The target is UDP-glucose 6-dehydrogenase from Bacteroidota.

Target sequence: MEATENVNISQKVILVSEIEKYFEGNLEGKTIAMWGLAFKANTDDIREASSLDNINLLLQKGAKIVAYDLIAEENVRKLLGDKISYAKTMYDALEKADALFIATEWPEFKNPNFEMMAKKMNNKAIFDGRNMYPLEVPEQNGFYYKSIGRKTIQ

Starting nanobody sequence: EVQLVESGGGLVQAGGSLRLSCAASGFISSLRITYWYRQAPGKEREWVAAISRKGSITYADSVKGRFTISRDNSKNTVYLQMNSLKPEDTAVYYCNVLELLNYVIYDEYWGQGTQVTVSS

Predicted starting complex, target first:
């Protein structure tokens, strides 16, 4: 059933389309920070769009990517090389980033320093593929926050 | 097959110290990040510290400056040195090891936990 697979693919990368919408259809030259590159083995979750699929789509749309991950960076470097940049810390990834895309639910990402994030980023915008936060948390910190299946915080 | 055994828990007075160990049996060759978590009665499990194979270390704010995570690669063991212990540190402490199965796919292994009780 081709239509069912097309819907599943669209849902797996829906946040890339939301990022593109946030920038009014123009990702050329935007820097997207990614927190997380790995995902847990459990293959039936539709939220399981791999960070690689999202990276490839963002690159195709002209974005630059700076990624942070503790576990998968070395393997992703072997695969993608210098097509993206790699940050040493989660906050180094945010330096002058135009938006943050959260792809993996690492415990380090659950209680970040939102003041430091706002200071480093060009825009206070988070696209959260893992629903890491109660909606009031990014709202109280003044962040645009798009997550999966929940209302957008503007 | 990987099996994780925590040890070093016990009863200690406030202000005291304990050293927890997480020993892995078998060989973890693809990824070597270890988390320590803890869970107090009636509370959600919370992350405490992390150490990667290459020595990158992070701590939760609540333990920073008091706890030190380290590893001994020759023994395939990760340690949590806990100093200046407080009654609020009372919990079952778990080690959690992540292993890469493929380039970006990981699985995780958990120990059974070791009890730490800090009396006032």
């Amino acid at each position: 059933m081709e239509a069912t697979e097309n819907v599943n693919i669209s849902q797996k990368v829906i946040l890339v389309s939301e990022i593109e919408k946030y920038f009014e259809g123009n990702l050329e030259g935007k820097t997207i920070a990614m927190w997380g590159l790995a995902f847990k083995a459990n293959t039936d979750d539709i939220r399981e769009a791999s960070s690689l699929d999202n990276i490839n789509l963002l690159l195709q749309k002209g974005a630059k990517i700076v990624a942070y991950d503790l576990i998968a960076e070395e393997n992703v470097r072997k695969l993608l090389g210098d097509k993206i940049s790699y940050a040493k810390t989660m906050y180094d990834a945010l330096e002058k980033a135009d938006a943050l895309f959260i792809a993996t639910e690492w415990p380090e990402f659950k209680n970040p320093n939102f003041e430091m994030m706002a200071k480093k980023m060009n825009n206070k915008a988070i696209f959260d593929g893992r629903n890491m936060y109660p909606l009031e948390v990014p709202e109280q910190n003044g962040f645009y926050y798009k997550s999966i299946g929940r209302k957008t915080i503007q | 097959e990987v099996q994780l055994v925590e040890s070093g828990g016990g009863l200690v007075q406030a202000g005291g110290s304990l050293r927890l160990s997480c020993a892995a049996s078998g060989f973890i060759s693809s990824l070597r990040i270890t988390y320590w978590y803890r869970q107090a009665p009636g509370k959600e499990r919370e992350w405490v510290a992390a150490i990667s194979r290459k020595g990158s270390i992070t701590y939760a704010d609540s333990v920073k400056g008091r706890f030190t995570i380290s590893r001994d690669n020759s023994k395939n063991t990760v340690y949590l040195q806990m100093n200046s212990l407080k009654p609020e540190d009372t919990a079952v402490y778990y080690c959690n090891v992540l292993e890469l199965l493929n380039y970006v796919i990981y699985d995780e292994y958990w120990g059974q936990g070791t009890q730490v009780t800090v009396s006032s």

All structures and binding effects described here are computed, and would need experiments to confirm them.

## Candidate 1: E108L

Binder E108, in CDR3, lies against target K40 and forms a salt bridge with it. With E108L, the nanobody is predicted to bind much more weakly than the starting design, which remains the current lead. The mutant cannot be placed reliably on the target, probably because leucine cannot pair with the lysine's charge.

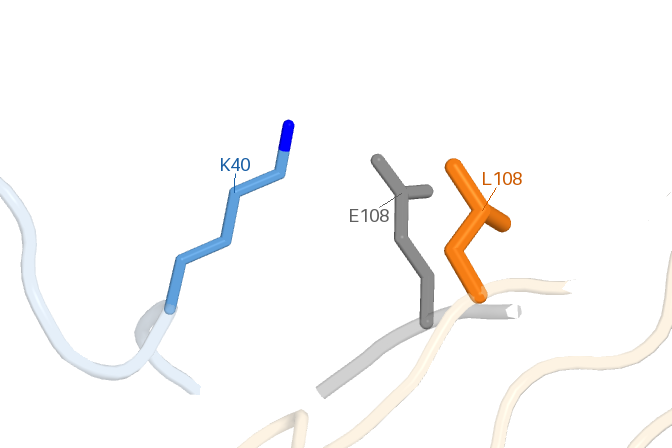
E108L beside target K40, with the old side chain gray, the new one orange and the target blue. The close-ups each come from a single predicted structure, whose polar contacts are dashed; the discussion ignores those that don't recur across predictions.

## Candidate 2: Y35V

Y35V replaces a CDR1 tyrosine that rests on target P107 and hydrogen-bonds to target E108. Predicted binding is weaker, and the mutation is dropped. The new contacts are uncertain, but valine has no hydroxyl and is probably too short to replace the ring.

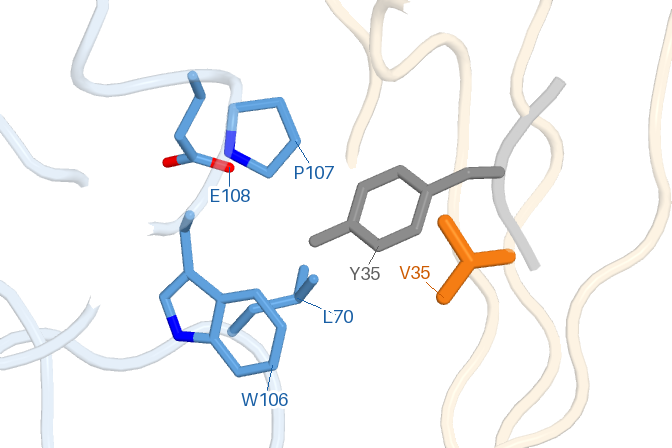
Y35V with target L70, W106, P107 and E108.

## Candidate 3: Y103F+Y106R

In CDR3, Y103 touches target N75 and makes a backbone hydrogen bond to it. Binder Y106 contacts target A38, F39, K40, I71 and W106, and pairs its backbone with those of F39 and A41. Y103F+Y106R is predicted to bind about as tightly as the current lead and is not kept.

The binder shifts: R106 only grazes target A41, while F103 meets target L52, N75, V76 and L79 and takes over binder V104's backbone bond to target F39. These gains may offset the lost tyrosine contacts.

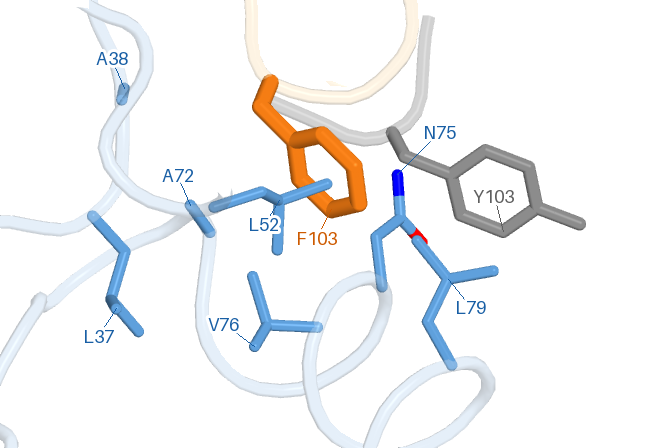
Y103F with target residues including L52, N75, V76 and L79.

## Candidate 4: Y106P

Y106P alters both the ring and the backbone that engage target A38 to A41. This candidate is predicted to bind much more weakly and is discarded. No dependable binding geometry emerges. Proline lacks an amide hydrogen, so it likely disrupts the backbone pairing as well as removing the aromatic surface.

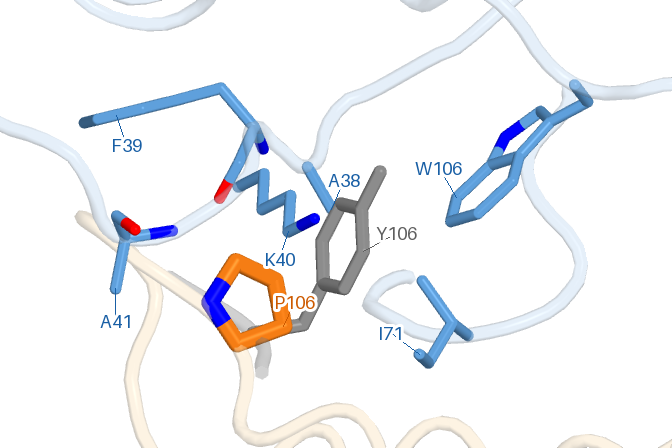
Y106P laid onto the earlier design's pose, with target A38 to A41, I71 and W106.

## Candidate 5: I105T+Y106Q

Binder I105 sits against target F39 and A41, on the loop that binder Y106 also grips. I105T+Y106Q weakens predicted binding, so the current lead stands. The contacts are unresolved. Smaller, polar side chains may cover this loop poorly, though the two effects cannot be separated.

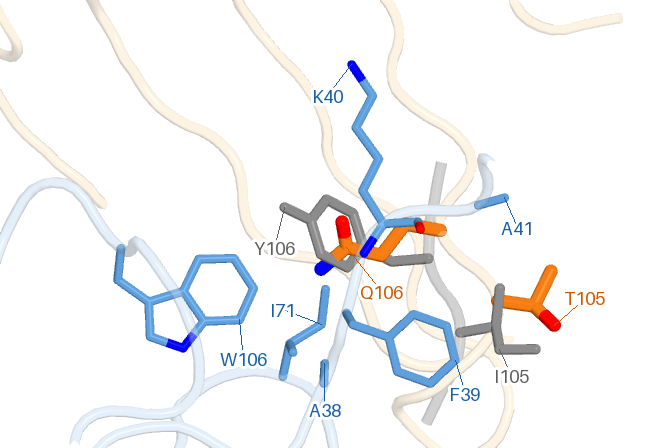
I105T+Y106Q laid onto the earlier design's pose, with target A38 to A41, I71 and W106.

## Candidate 6: S56F+Y106F

S56F enlarges a CDR2 serine that just brushes target L70, and Y106F removes the hydroxyl from the ring beside target W106. The pair is predicted to bind much more weakly and is dropped. With no reliable structure, crowding at position 56 and loss of the hydroxyl both remain plausible causes.

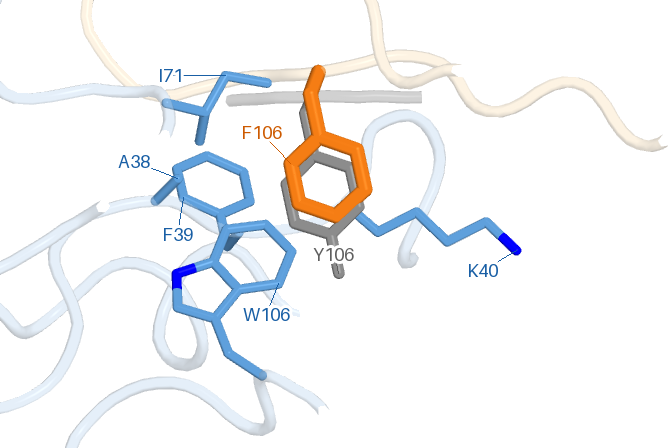
Y106F with target A38, F39, K40, I71 and W106.

## Candidate 7: Y103H

Y103H puts a smaller ring in place of the tyrosine bonded to target N75. Predicted binding is essentially unchanged, and the current lead stays. The histidine touches target L79 instead, suggesting that the N75 contact is replaceable.

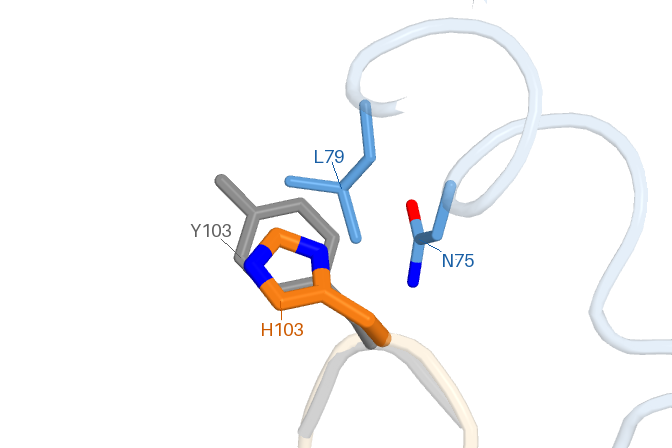
Y103H with target N75 and L79.

## Candidate 8: I33Q

Binder I33, in CDR1, lies against target L70 and I71. I33Q is predicted to bind about equally well and is not adopted. Glutamine keeps both contacts, perhaps through its methylene groups. Elsewhere, binder L100 gains target A72, and binder Y103 loses its packing against target N75.

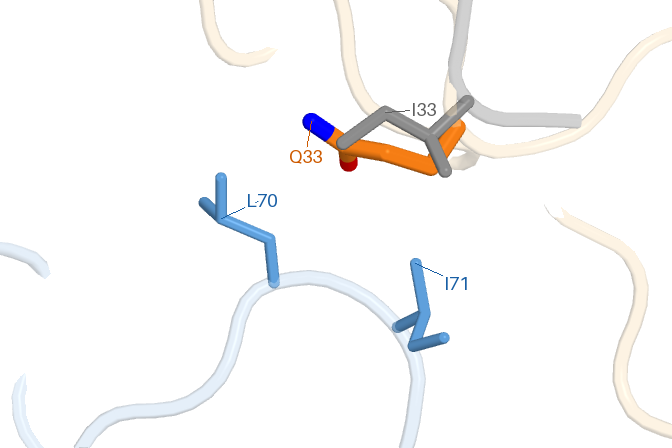
I33Q with target L70 and I71.

## Candidate 9: T58E+Y103F

T58 in CDR2 makes only glancing contact with target E108, while binder Y103 engages target N75. T58E+Y103F is predicted to bind more tightly and becomes the current lead.

Binder F103 keeps the N75 interactions and adds target L52 and L79, whereas E58 finds no stable partner. Binder I33, Y35 and V104 gain packing against target W106, E108 and A72, respectively, though V104 leaves target L52. Phenylalanine plausibly suits the two leucines, but neither mutation is tested alone.

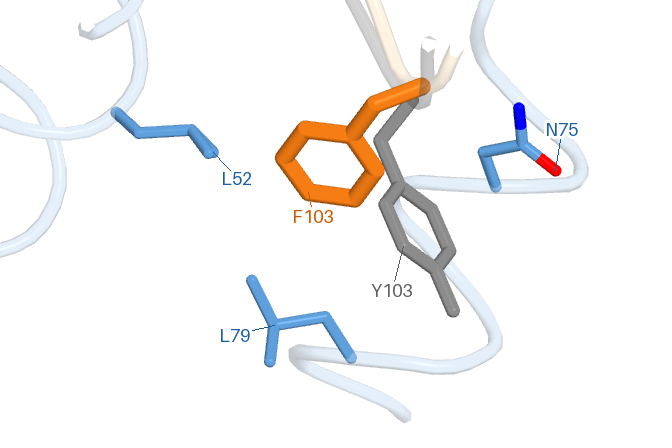
Y103F with target L52, N75 and L79.

## Candidate 10: Y106E

In the current lead, Y106 holds target A38 to A41, touches target I71 and hydrogen-bonds to target W106. Y106E is predicted to bind more weakly and is set aside. The glutamate makes no lasting contact, and the binder moves, gaining a salt bridge from its K54 to target E74. A carboxylate is probably a poor substitute for the ring on this largely nonpolar surface.

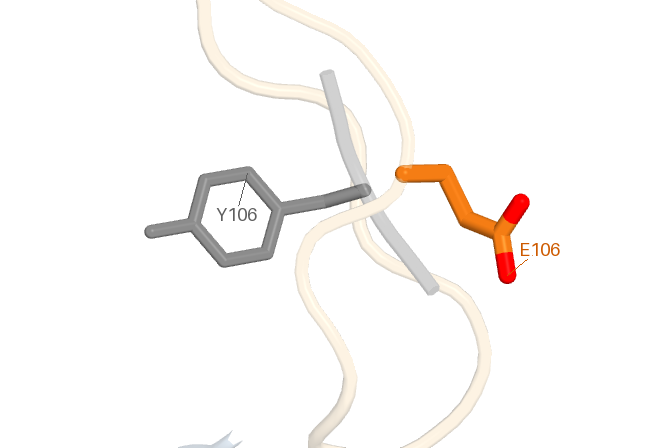
Y106E, with the old binder laid onto the new pose and no target residue near enough to draw.

## Candidate 11: E99I+F103Y

E99I changes a CDR3 residue that scarcely reaches target I71, and F103Y restores the hydroxyl near target L52, N75 and L79. Together they weaken predicted binding, and neither is retained. Binder I99 has no consistent partner, while Y103 keeps target L79 and the bond to N75 but loses L52. This fits a preference for a nonpolar ring, although E99I may also contribute.

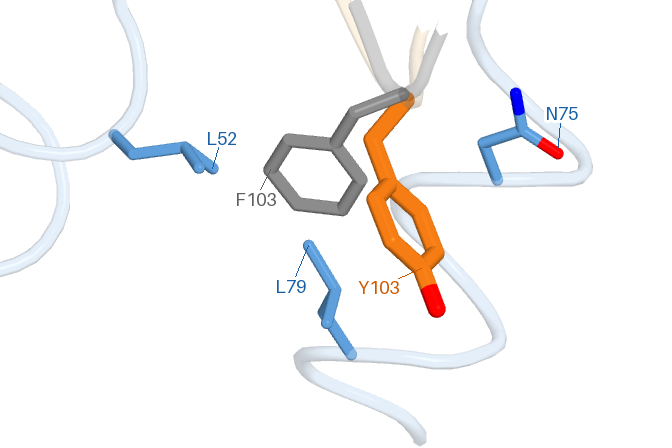
F103Y with target L52, N75 and L79.

## Candidate 12: D107L

Binder D107, in CDR3, rests against target A41. Predicted binding is much weaker with D107L, which is discarded. Its placement is uncertain, and the modest original contact does not explain so large an effect.

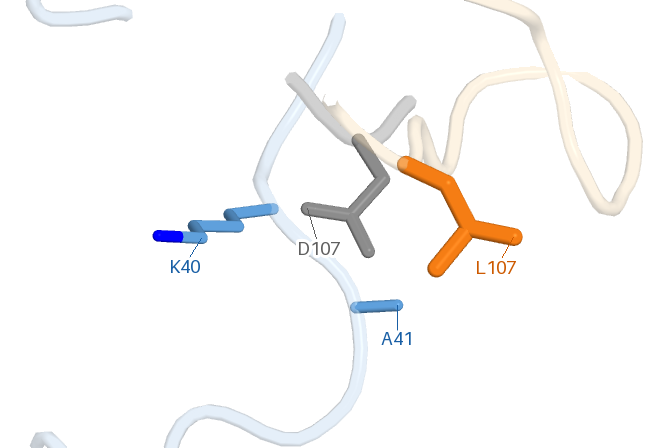
D107L with target K40 and A41.

## Candidate 13: F103Y+V104K

Binder F103 contacts target L52, N75 and L79, while its neighbour V104 touches target A72 and bonds to the backbone of target F39. F103Y+V104K is predicted to bind much more weakly, leaving the current lead in place. No trustworthy arrangement is found. A long, charged lysine may fit badly in the valine's nonpolar site, but its effect is not isolated.

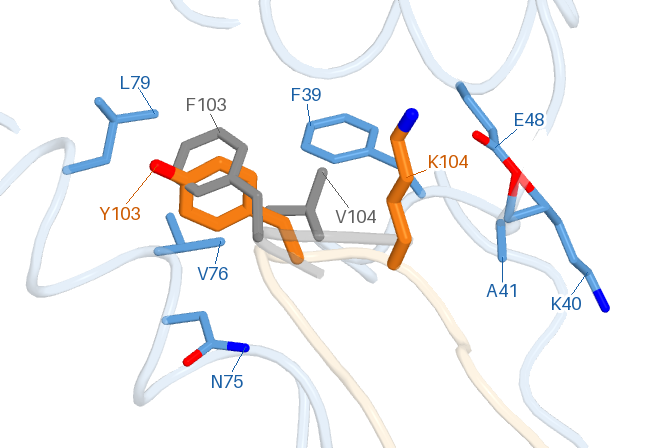
F103Y+V104K with target F39, K40, A41, E48, N75, V76 and L79.

## Candidate 14: I33L

I33L moves the branch point of a side chain that now touches target L70, I71 and W106. The candidate is predicted to bind more tightly and takes over as the current lead. Leucine keeps the same partners, while binder Y106 trades its hydrogen bond to target W106 for packing and leaves target I71. Since glutamine made little difference earlier, the gain may reflect shape more than hydrophobicity.

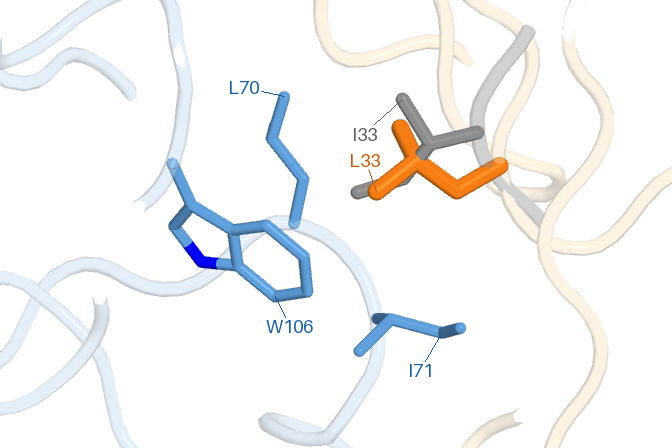
I33L with target L70, I71 and W106.

## Candidate 15: Y106G

Y106G removes the side chain lying against target A38, F39, K40 and W106. Much weaker binding is predicted, so the tyrosine stays. The binder shifts, glycine makes no persistent contact, and binder F103 and V104 lose their backbone bonds to target N75 and F39. The ring probably helps hold this stretch of CDR3 in register.

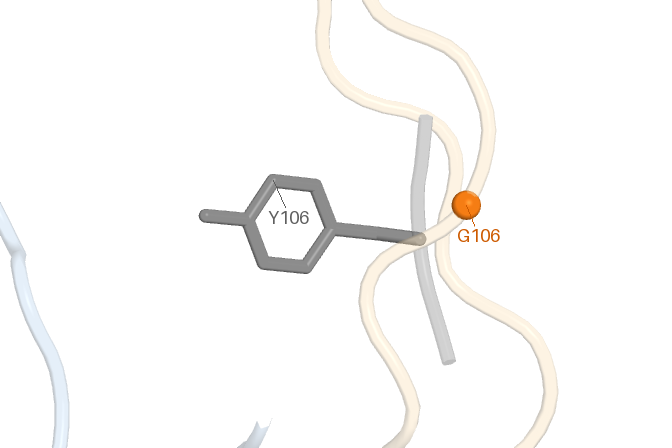
Y106G, with the old binder laid onto the new pose and no target residue within drawing range.

## Candidate 16: E58I

In the current lead, binder E58 hydrogen-bonds to target Y68. E58I is predicted to bind much more tightly and is carried forward. Isoleucine gives up that bond and settles against target L70 and E108. It likely helps by covering the leucine and removing a negative charge near the target's glutamate.

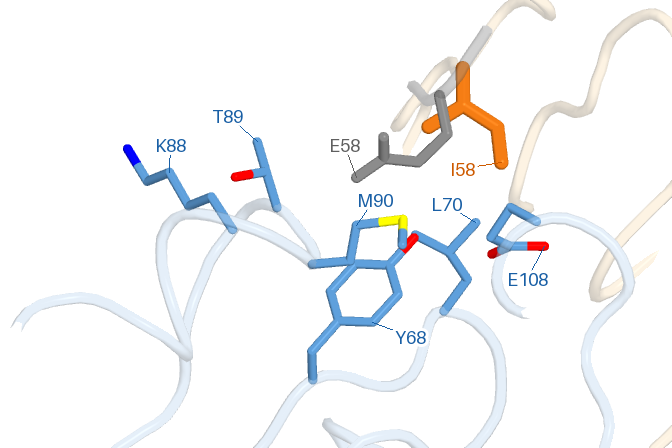
E58I with target Y68, L70, K88, T89, M90 and E108.

## Candidate 17: N102E

N102E adds a charge at a CDR3 position with no regular target contact. Predicted binding stays about level, and the mutation is not kept. The glutamate also finds no partner. Binder R32 and R53 gain salt bridges to target E74, with no evident net benefit.

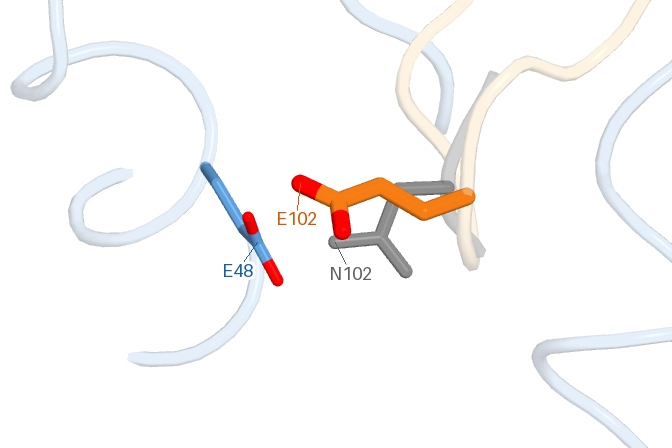
N102E with target E48.

## Final design and target preferences

The best design is candidate 16, which differs from the start by I33L+T58I+Y103F. It is predicted to bind much more tightly than the starting nanobody, with a confidently modelled interface.

Final sequence: EVQLVESGGGLVQAGGSLRLSCAASGFISSLRLTYWYRQAPGKEREWVAAISRKGSIIYADSVKGRFTISRDNSKNTVYLQMNSLKPEDTAVYYCNVLELLNFVIYDEYWGQGTQVTVSS

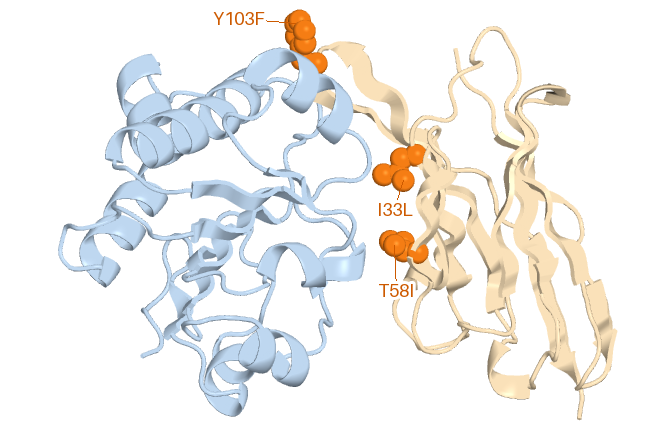
The final complex, with the target pale blue, the binder pale orange and side chains that differ from the start as orange spheres.

The predictions favor a CDR3 that pairs its backbone with target F39 and A41 through binder V104 and Y106, with a compact nonpolar side chain at 104 and tyrosine at 106. They also favor keeping binder D107, and binder E108 for its salt bridge to target K40. Binder position 103 accepts several rings near target N75, with phenylalanine the likely preference.

Outside CDR3, the favored residues are leucine at 33 against target L70, I71 and W106, isoleucine at 58 against target L70 and E108, and tyrosine at 35 against target P107 and E108. Framework Y37 and W47 also cover target P107, though neither is varied.

The predictions argue against leucine at binder 107 or 108, valine at 35, and proline, glycine or glutamate at 106. Lysine at 104, threonine at 105, phenylalanine at 56, and glutamine or phenylalanine at 106 are also suspect, but that evidence comes only from paired mutations.